Designing a minibinder against dynein light chain

The target was dynein light chain from Plagiorchiida.

Target sequence: MPDTEPTIIKVEMSDEMRDDAIKITMESLRRNQDETEILKYIKQQFDLKYKPSWHCVMGKNFCSYFTYEENCYIYFSISGRDYLLFKTPSQEQPK

Starting binder sequence: MSFEEIIEEIIKEIDEKVEENEGKLSSVDKYNVEVMKDVLKEYIKQASYIKELFKSSNLNLDPIFSEGGLKFVFSEDFKKVQEEIQKNQ

Backbone model:
């Protein structure tokens, strides 16, 4: 069996969001085989629950490239794949 | 050149570099590039309130393909824009 135990590398978010990030990623891995579909699912679920605009990328070299909203950032590893999930800052939502 | 025009030019350069290196990029690489472009478009929204700083700034983001894959190199003035956006949350 591959090692599926999650490892949190860096987190700046509530415990609830952190647990959701892991749970939703594991759910995405069960639903999707294609890596881009895995990433899209994670983004979509976070947009629905925590308001847009969330982004999820896979890989080791992107964790420092993005500006993110405070307390909306997690960098973690599951089964040897690194994920970065973060929200971009927003000025306002339309009224 | 306005900030929006500078960002749009950077996005165009990214698209050209991806096209030139199509066979060397994985599907995940291409998806990560799309995320970078989306973030750049968000910067247009965030930077509108500090646009005067951009007229005197040398804003560059260079897409560089190397043996390690596609990378983005941010100019110092671009890093200052990113820091300012980060502060204004």
């Amino acid at each position: 069996m591959p090692d599926t135990e999650p490892t949190i590398i860096k987190v700046e978010m509530s415990d609830e969001m952190r647990d959701d990030a892991i749970k939703i990623t594991m759910e995405s891995l069960r639903r999707n085989q294609d890596e881009t579909e895995i990433l899209k699912y994670i983004k979509q679920q976070f947009d629905l629950k925590y308001k847009p605009s969330w982004h999820c990328v896979m890989g080791k070299n992107f964790c420092s490239y993005f500006t993110y909203e405070e307390n909306c950032y997690i960098y973690f590893s599951i089964s040897g794949r690194d994920y970065l999930l973060f929200k971009t800052p927003s000025q306002e939502q339309p009224k | 050149m306005s900030f929006e025009e500078i960002i749009e030019e950077i996005i165009k350069e990214i698209d050209e570099k991806v096209e030139e290196n199509e066979g060397k990029l994985s599907s995940v690489d291409k998806y990560n590039v799309e995320v970078m472009k989306d973030v750049l478009k968000e910067y247009i929204k965030q930077a509108s309130y500090i646009k005067e700083l951009f007229k005197s700034s040398n804003l560059n983001l260079d897409p560089i393909f190397s043996e390690g894959g596609l990378k983005f190199v941010f100019s110092e003035d671009f890093k200052k824009v990113q820091e300012e956006i980060q502060k204004n949350q």

Every structure and binding effect described here was predicted by computation, not measured.

1. V35I and Q86F together ranked lower than the starting design, which remained the running best. In the binder, Val35 on helix 2 had rested against the target's His55 and Val57, while Gln86 on helix 4 had touched target Thr67 and Tyr68 and hydrogen-bonded to the Tyr68 backbone. Isoleucine adds bulk, and a phenylalanine side chain cannot make that bond. The variant could not be placed reliably on the target, so either explanation was only an inference.

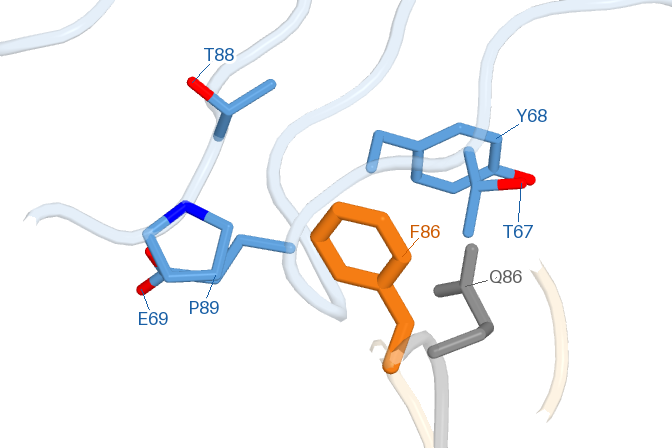
Q86F is shown near target Thr67, Tyr68 and Glu69, with the old side chain gray, the new one orange and target residues blue. These views use one predicted model apiece and draw its polar contacts as dashes; the description keeps to bonds found in a majority of the models.

2. With V35H and Q89F, computed binding went down sharply. The binder's terminal Gln89 had hydrogen-bonded to the backbone of target Tyr68 and Glu70 and lain against Glu69, Glu70 and Pro89. No dependable complex emerged, but phenylalanine would forfeit any side-chain hydrogen bonds to that loop, and histidine would bring a larger, polar ring to the site of binder Val35.

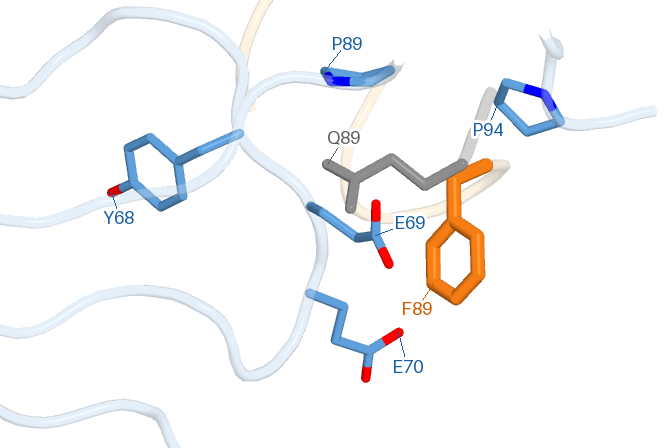
Q89F is shown with target Tyr68, Glu69, Glu70 and Pro89.

3. The pair N32I and V39I ranked far lower than the running best. On binder helix 2, Asn32 had contacted target Val57 and Phe62 and hydrogen-bonded to the backbone of Met58, while Val39 had nestled among target His55, Phe66 and Phe86. The new arrangement was uncertain. Isoleucine at position 32 may have left a target backbone group without a partner, and at position 39 it may have crowded the surrounding rings.

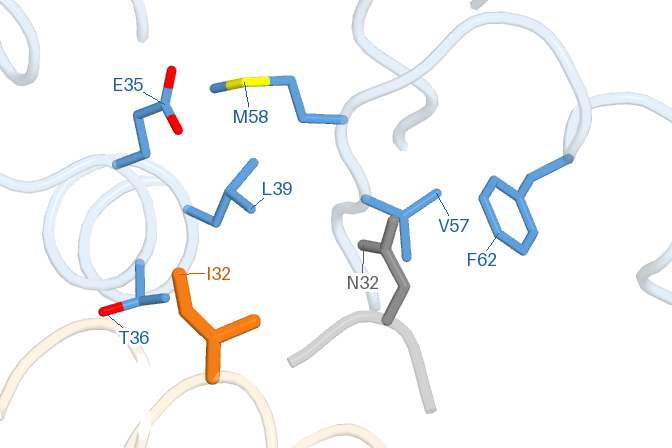
N32I is overlaid on the earlier design's pose, near target Val57, Met58 and Phe62.

4. Computed binding fell steeply with V39L and Q46F. Binder Gln46, farther along helix 2, had touched target Pro89 and hydrogen-bonded to its backbone. Phenylalanine has no side-chain donor for that bond, and leucine needs more room than binder Val39 among the target's aromatic rings. Without a trustworthy model of the complex, neither replacement could be singled out.

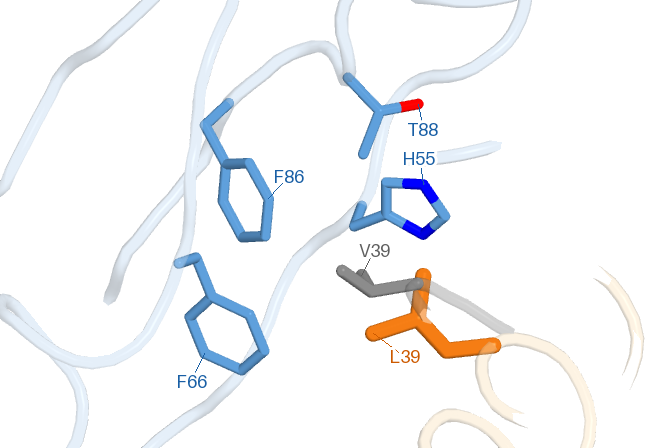
V39L is overlaid on the earlier design's pose, among target His55, Phe66, Phe86 and Thr88.

5. A variant carrying N32Y, F72K and I85L ranked far lower. Binder Phe72, on strand 2, had only grazed target Tyr65, and binder Ile85, on helix 4, had leaned on target Thr67. The variant found no well-defined position. Exchanging the small, backbone-bonding amide of binder Asn32 for a large ring was a plausible cause, although the other replacements could also have contributed.

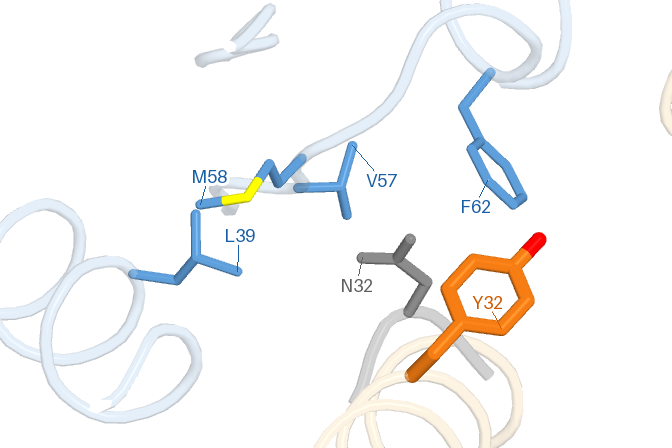
N32Y is superimposed on the earlier design's pose, beside target Leu39, Val57, Met58 and Phe62.

6. Combining N32Y with I85V and Q86F sent computed binding far down. Valine shortened the binder side chain that had met target Thr67, and phenylalanine removed the amide that had bonded to the backbone of target Tyr68. The new contacts could not be established. Tyrosine at binder position 32 had now fared poorly with different companions, which suggested a poor fit without proving it.

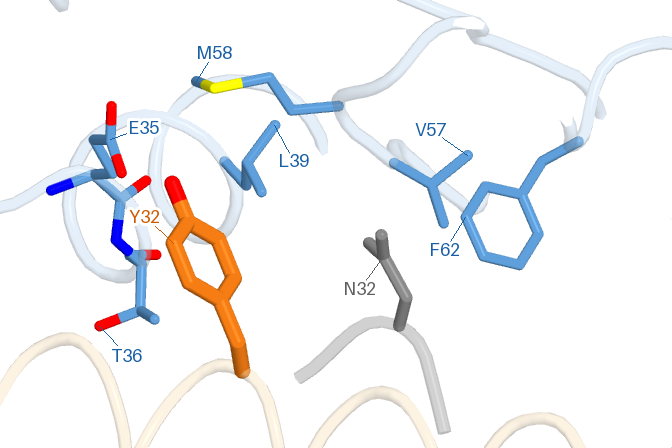
N32Y is laid onto the earlier design's pose, with target Glu35, Thr36, Val57, Met58 and Phe62.

7. K45N and Q86L left computed binding about the same, and the starting design stayed the running best. Binder position 45, on helix 2, merely brushed target Gln91 as either lysine or asparagine. Binder Leu86 kept the contacts with target Thr67 and Tyr68 but gave up glutamine's hydrogen bond to the backbone. That bond therefore seemed dispensable, at least when a nonpolar side chain covered the same surface.

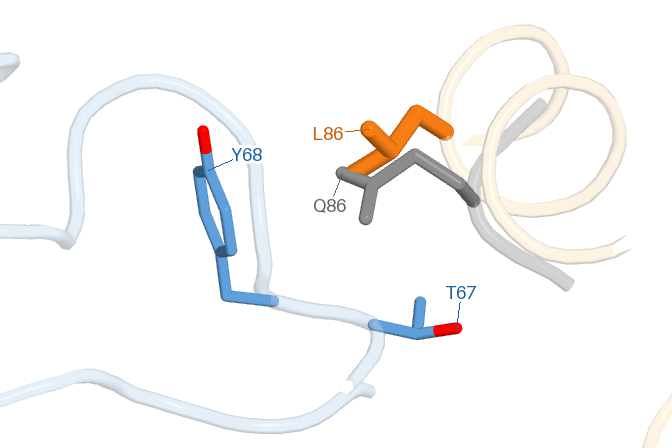
Q86L is shown beside target Thr67 and Tyr68.

8. The design with Y43I and K71Y ranked lower. Binder Tyr43, on helix 2, had both pressed against and hydrogen-bonded to target Thr67, whereas Lys71, on binder strand 2, had made no lasting contact. Isoleucine lacks tyrosine's reach and hydroxyl, which might explain the decline, but the variant's placement was too uncertain to tell.

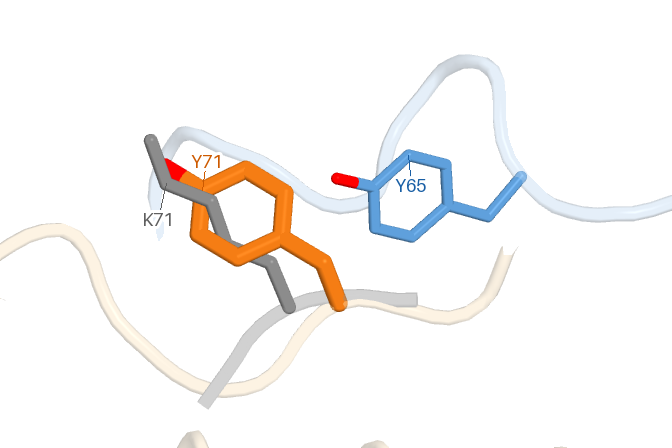
K71Y is overlaid on the earlier design's pose, with target Tyr65.

9. N32D, Y43F and F74L brought a large drop in computed binding. Aspartate resembles binder Asn32 in shape, but it is charged and cannot donate a hydrogen bond to the backbone of target Met58. Phenylalanine removed the hydroxyl that binder Tyr43 had offered target Thr67, and leucine replaced the strand 2 ring that had met target Tyr65. No reliable structure showed which of these seemingly conservative replacements mattered.

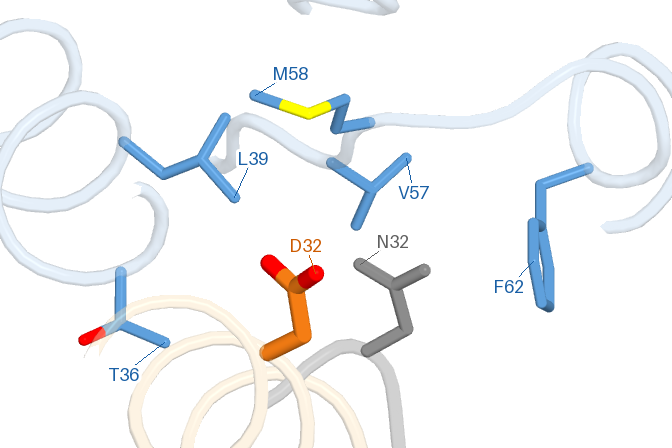
N32D is superimposed on the earlier design's pose, near target Val57, Met58 and Phe62.

10. With V35E and K45I, the design ranked far lower. Binder Lys45 had scarcely reached target Gln91, so the loss of Val35 against target His55 and Val57 was the likelier cause. Burying a glutamate there would mean stripping water from a charged group, which is costly. This remained an inference, as the bound arrangement was unresolved.

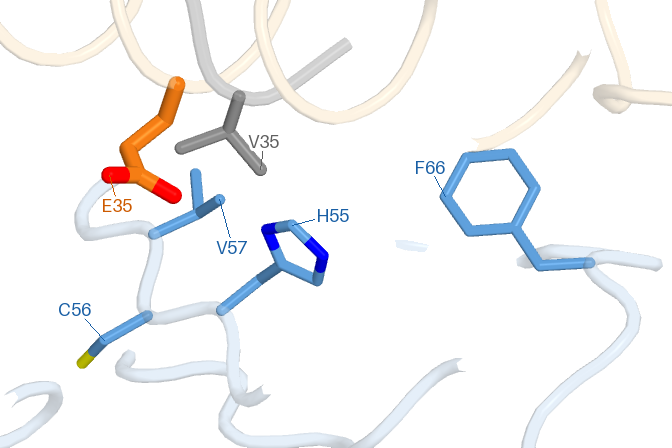
V35E is shown with target His55, Cys56, Val57 and Phe66.

11. With E42D, L70V and K71E, computed binding went up, and this variant became the running best. On binder helix 2, Glu42 had hardly touched target Thr88, whereas Asp42 sat against it and hydrogen-bonded to both Thr88 and His55. The shorter side chain probably held its carboxylate at a better distance from these polar partners. On binder strand 2, Val70 gained a faint contact with target Phe62, and position 71 still had no steady partner. Binder Gln82 also came to rest on target Thr67. Asp42 offered the clearest explanation, though it was not tested alone.

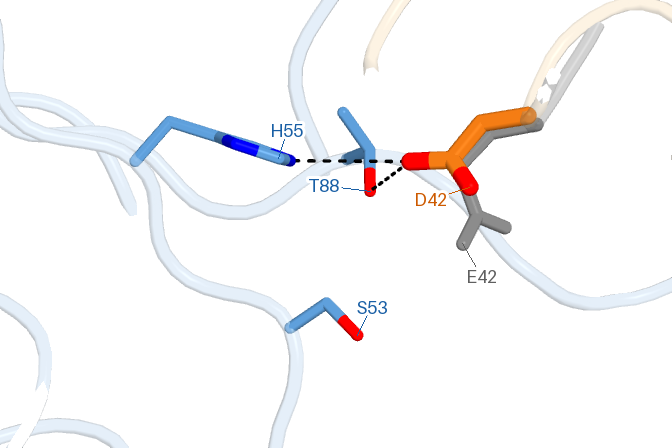
E42D is shown with target Ser53, His55 and Thr88.

12. Q46Y and Q86L ranked lower than the new running best. Binder Tyr46 lay against target Pro89 and binder Leu86 against target Thr67, but the glutamines' hydrogen bonds to the backbone of target Pro89 and Tyr68 were gone. Binder Gln89 also lost touch with target Pro89. Since Q86L had been tolerated in trial 7, position 46 seemed the more likely source of the decline.

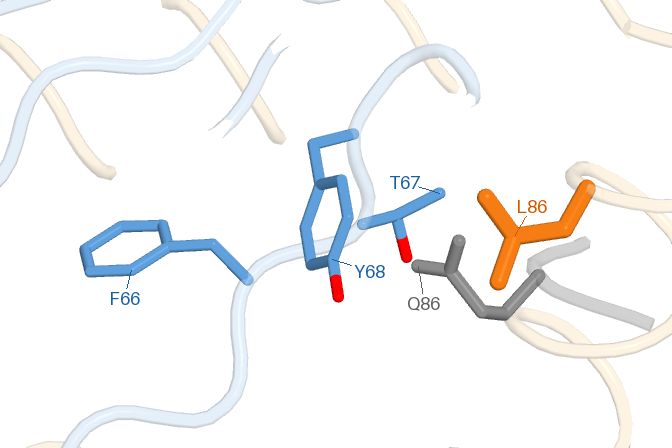
Q86L is shown near target Phe66, Thr67 and Tyr68.

13. Computed binding went down with Q46E and Q86I. Binder Glu46 touched target Pro89 and binder Ile86 touched target Thr67, again without the glutamines' bonds to the backbone. Proline's backbone can accept a hydrogen bond but cannot donate one, so it plausibly suited the amide of glutamine better than the carboxylate of glutamate. A new hydrogen bond from binder Gln82 to target Thr67 evidently did not compensate.

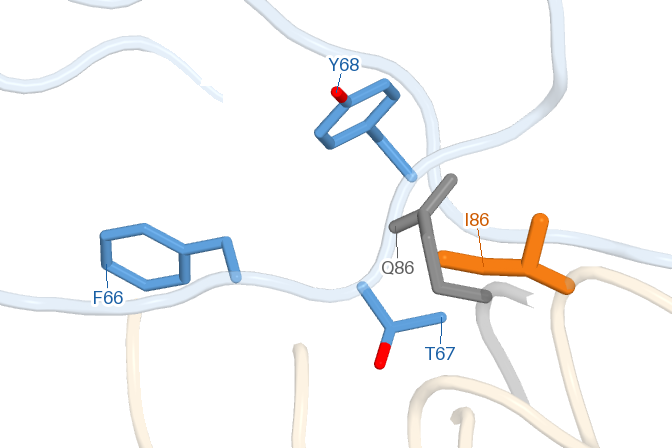
Q86I is shown beside target Phe66, Thr67 and Tyr68.

14. The replacements Q46W and F72Y ranked far lower. Binder Trp46 spread over target Pro89 and Pro94 in place of the backbone hydrogen bond, and binder Tyr72 met target Tyr65 more fully than phenylalanine had. However, the whole binder shifted, separating its Val28 from target Met58 and its Gln89 from target Pro89. The larger side chains may have gained local contact at the expense of the overall fit.

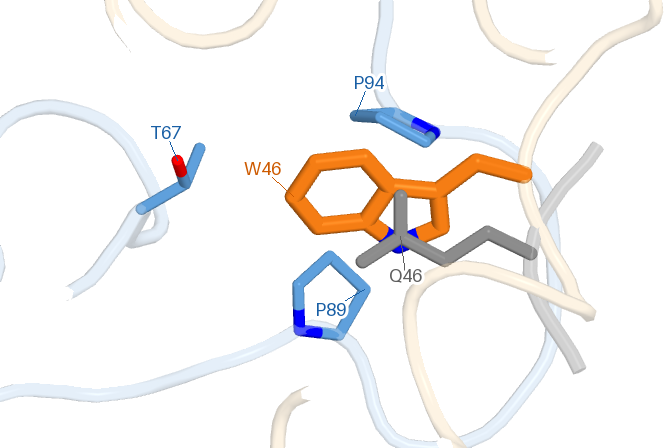
Q46W is shown with target Thr67, Pro89 and Pro94.

15. The replacements N60G and Q82M ranked far higher, and both were carried into the running best. On binder helix 4, Gln82 had touched target Thr67 and hydrogen-bonded to the backbone of Tyr65. Met82 instead lay along target Tyr65, Phe66 and Thr67, with its own backbone bonded to Thr67. Flexible, nonpolar methionine probably suited this aromatic stretch. Elsewhere, binder Phe72 gained a backbone-to-backbone hydrogen bond with target Phe62, and binder Met36 moved from target Phe66 to Phe62 and Cys63. Binder Val39 also left Phe66, and binder Tyr43 lost its earlier hydrogen bond to Thr67. Position 60, in a binder loop, had no steady target contact before or after, but glycine could have helped the chain settle, so the credit could not be divided.

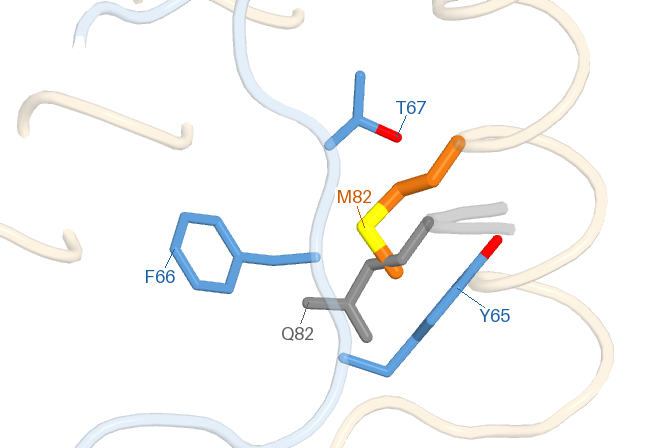
Q82M is shown with target Tyr65, Phe66 and Thr67.

16. V35L, Q46R and E83R lowered computed binding greatly and were not kept. Binder Val35 had still sat on target His55 and Val57, and binder Gln46 had bonded to the backbone of target Pro89 while touching Pro89 and Gln91. Glu83, on binder helix 4, had only skimmed target Tyr65 and Thr67. Longer side chains at positions 35 and 46 may have spoiled the fit, but there was no dependable structure to confirm it.

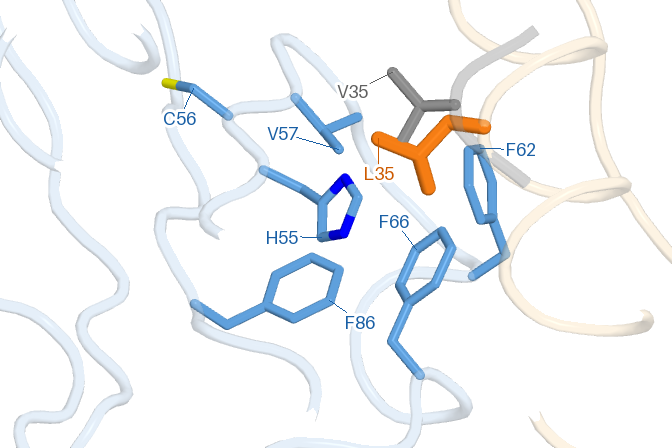
V35L is shown among target His55, Val57, Phe62, Phe66 and Phe86.

The best design overall came from trial 15. It carried E42D, N60G, L70V, K71E and Q82M, ranked far higher than the start, and had a confidently predicted interface.

Final binder sequence: MSFEEIIEEIIKEIDEKVEENEGKLSSVDKYNVEVMKDVLKDYIKQASYIKELFKSSNLGLDPIFSEGGVEFVFSEDFKKVMEEIQKNQ

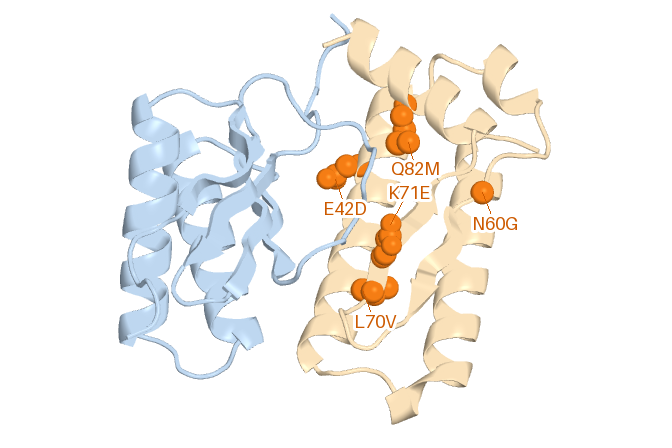
The whole final complex is shown with the target pale blue, the binder pale orange and the side chains that differ from the start as orange spheres.

The predictions favored a binder whose helix 2 combined compact nonpolar side chains with well-placed polar ones. Binder Val35 and Val39 covered the target's strand surface around His55, Val57 and Phe86. The amides of binder Asn32 and Gln46 bonded to the target backbone at Met58 and Pro89, the short acid Asp42 engaged target His55 and Thr88, and Tyr43 now reached the backbone of target Thr67. Binder Val28 and Tyr31 extended the interface onto the target's helix.

Along the target loop from Phe62 to Glu70, the favored design supplied nonpolar bulk through Met36, Phe72, Phe74, Met82 and Ile85, backbone pairing through Phe72, and hydrogen bonds through Gln89. Binder positions 45 and 86 appeared more forgiving. The predictions disfavored variants with larger or charged residues at binder position 35, larger ones at 39, or substitutes for Asn32, Tyr43 or Gln46. Because replacements always came in groups, each of these preferences was inferred from recurring patterns.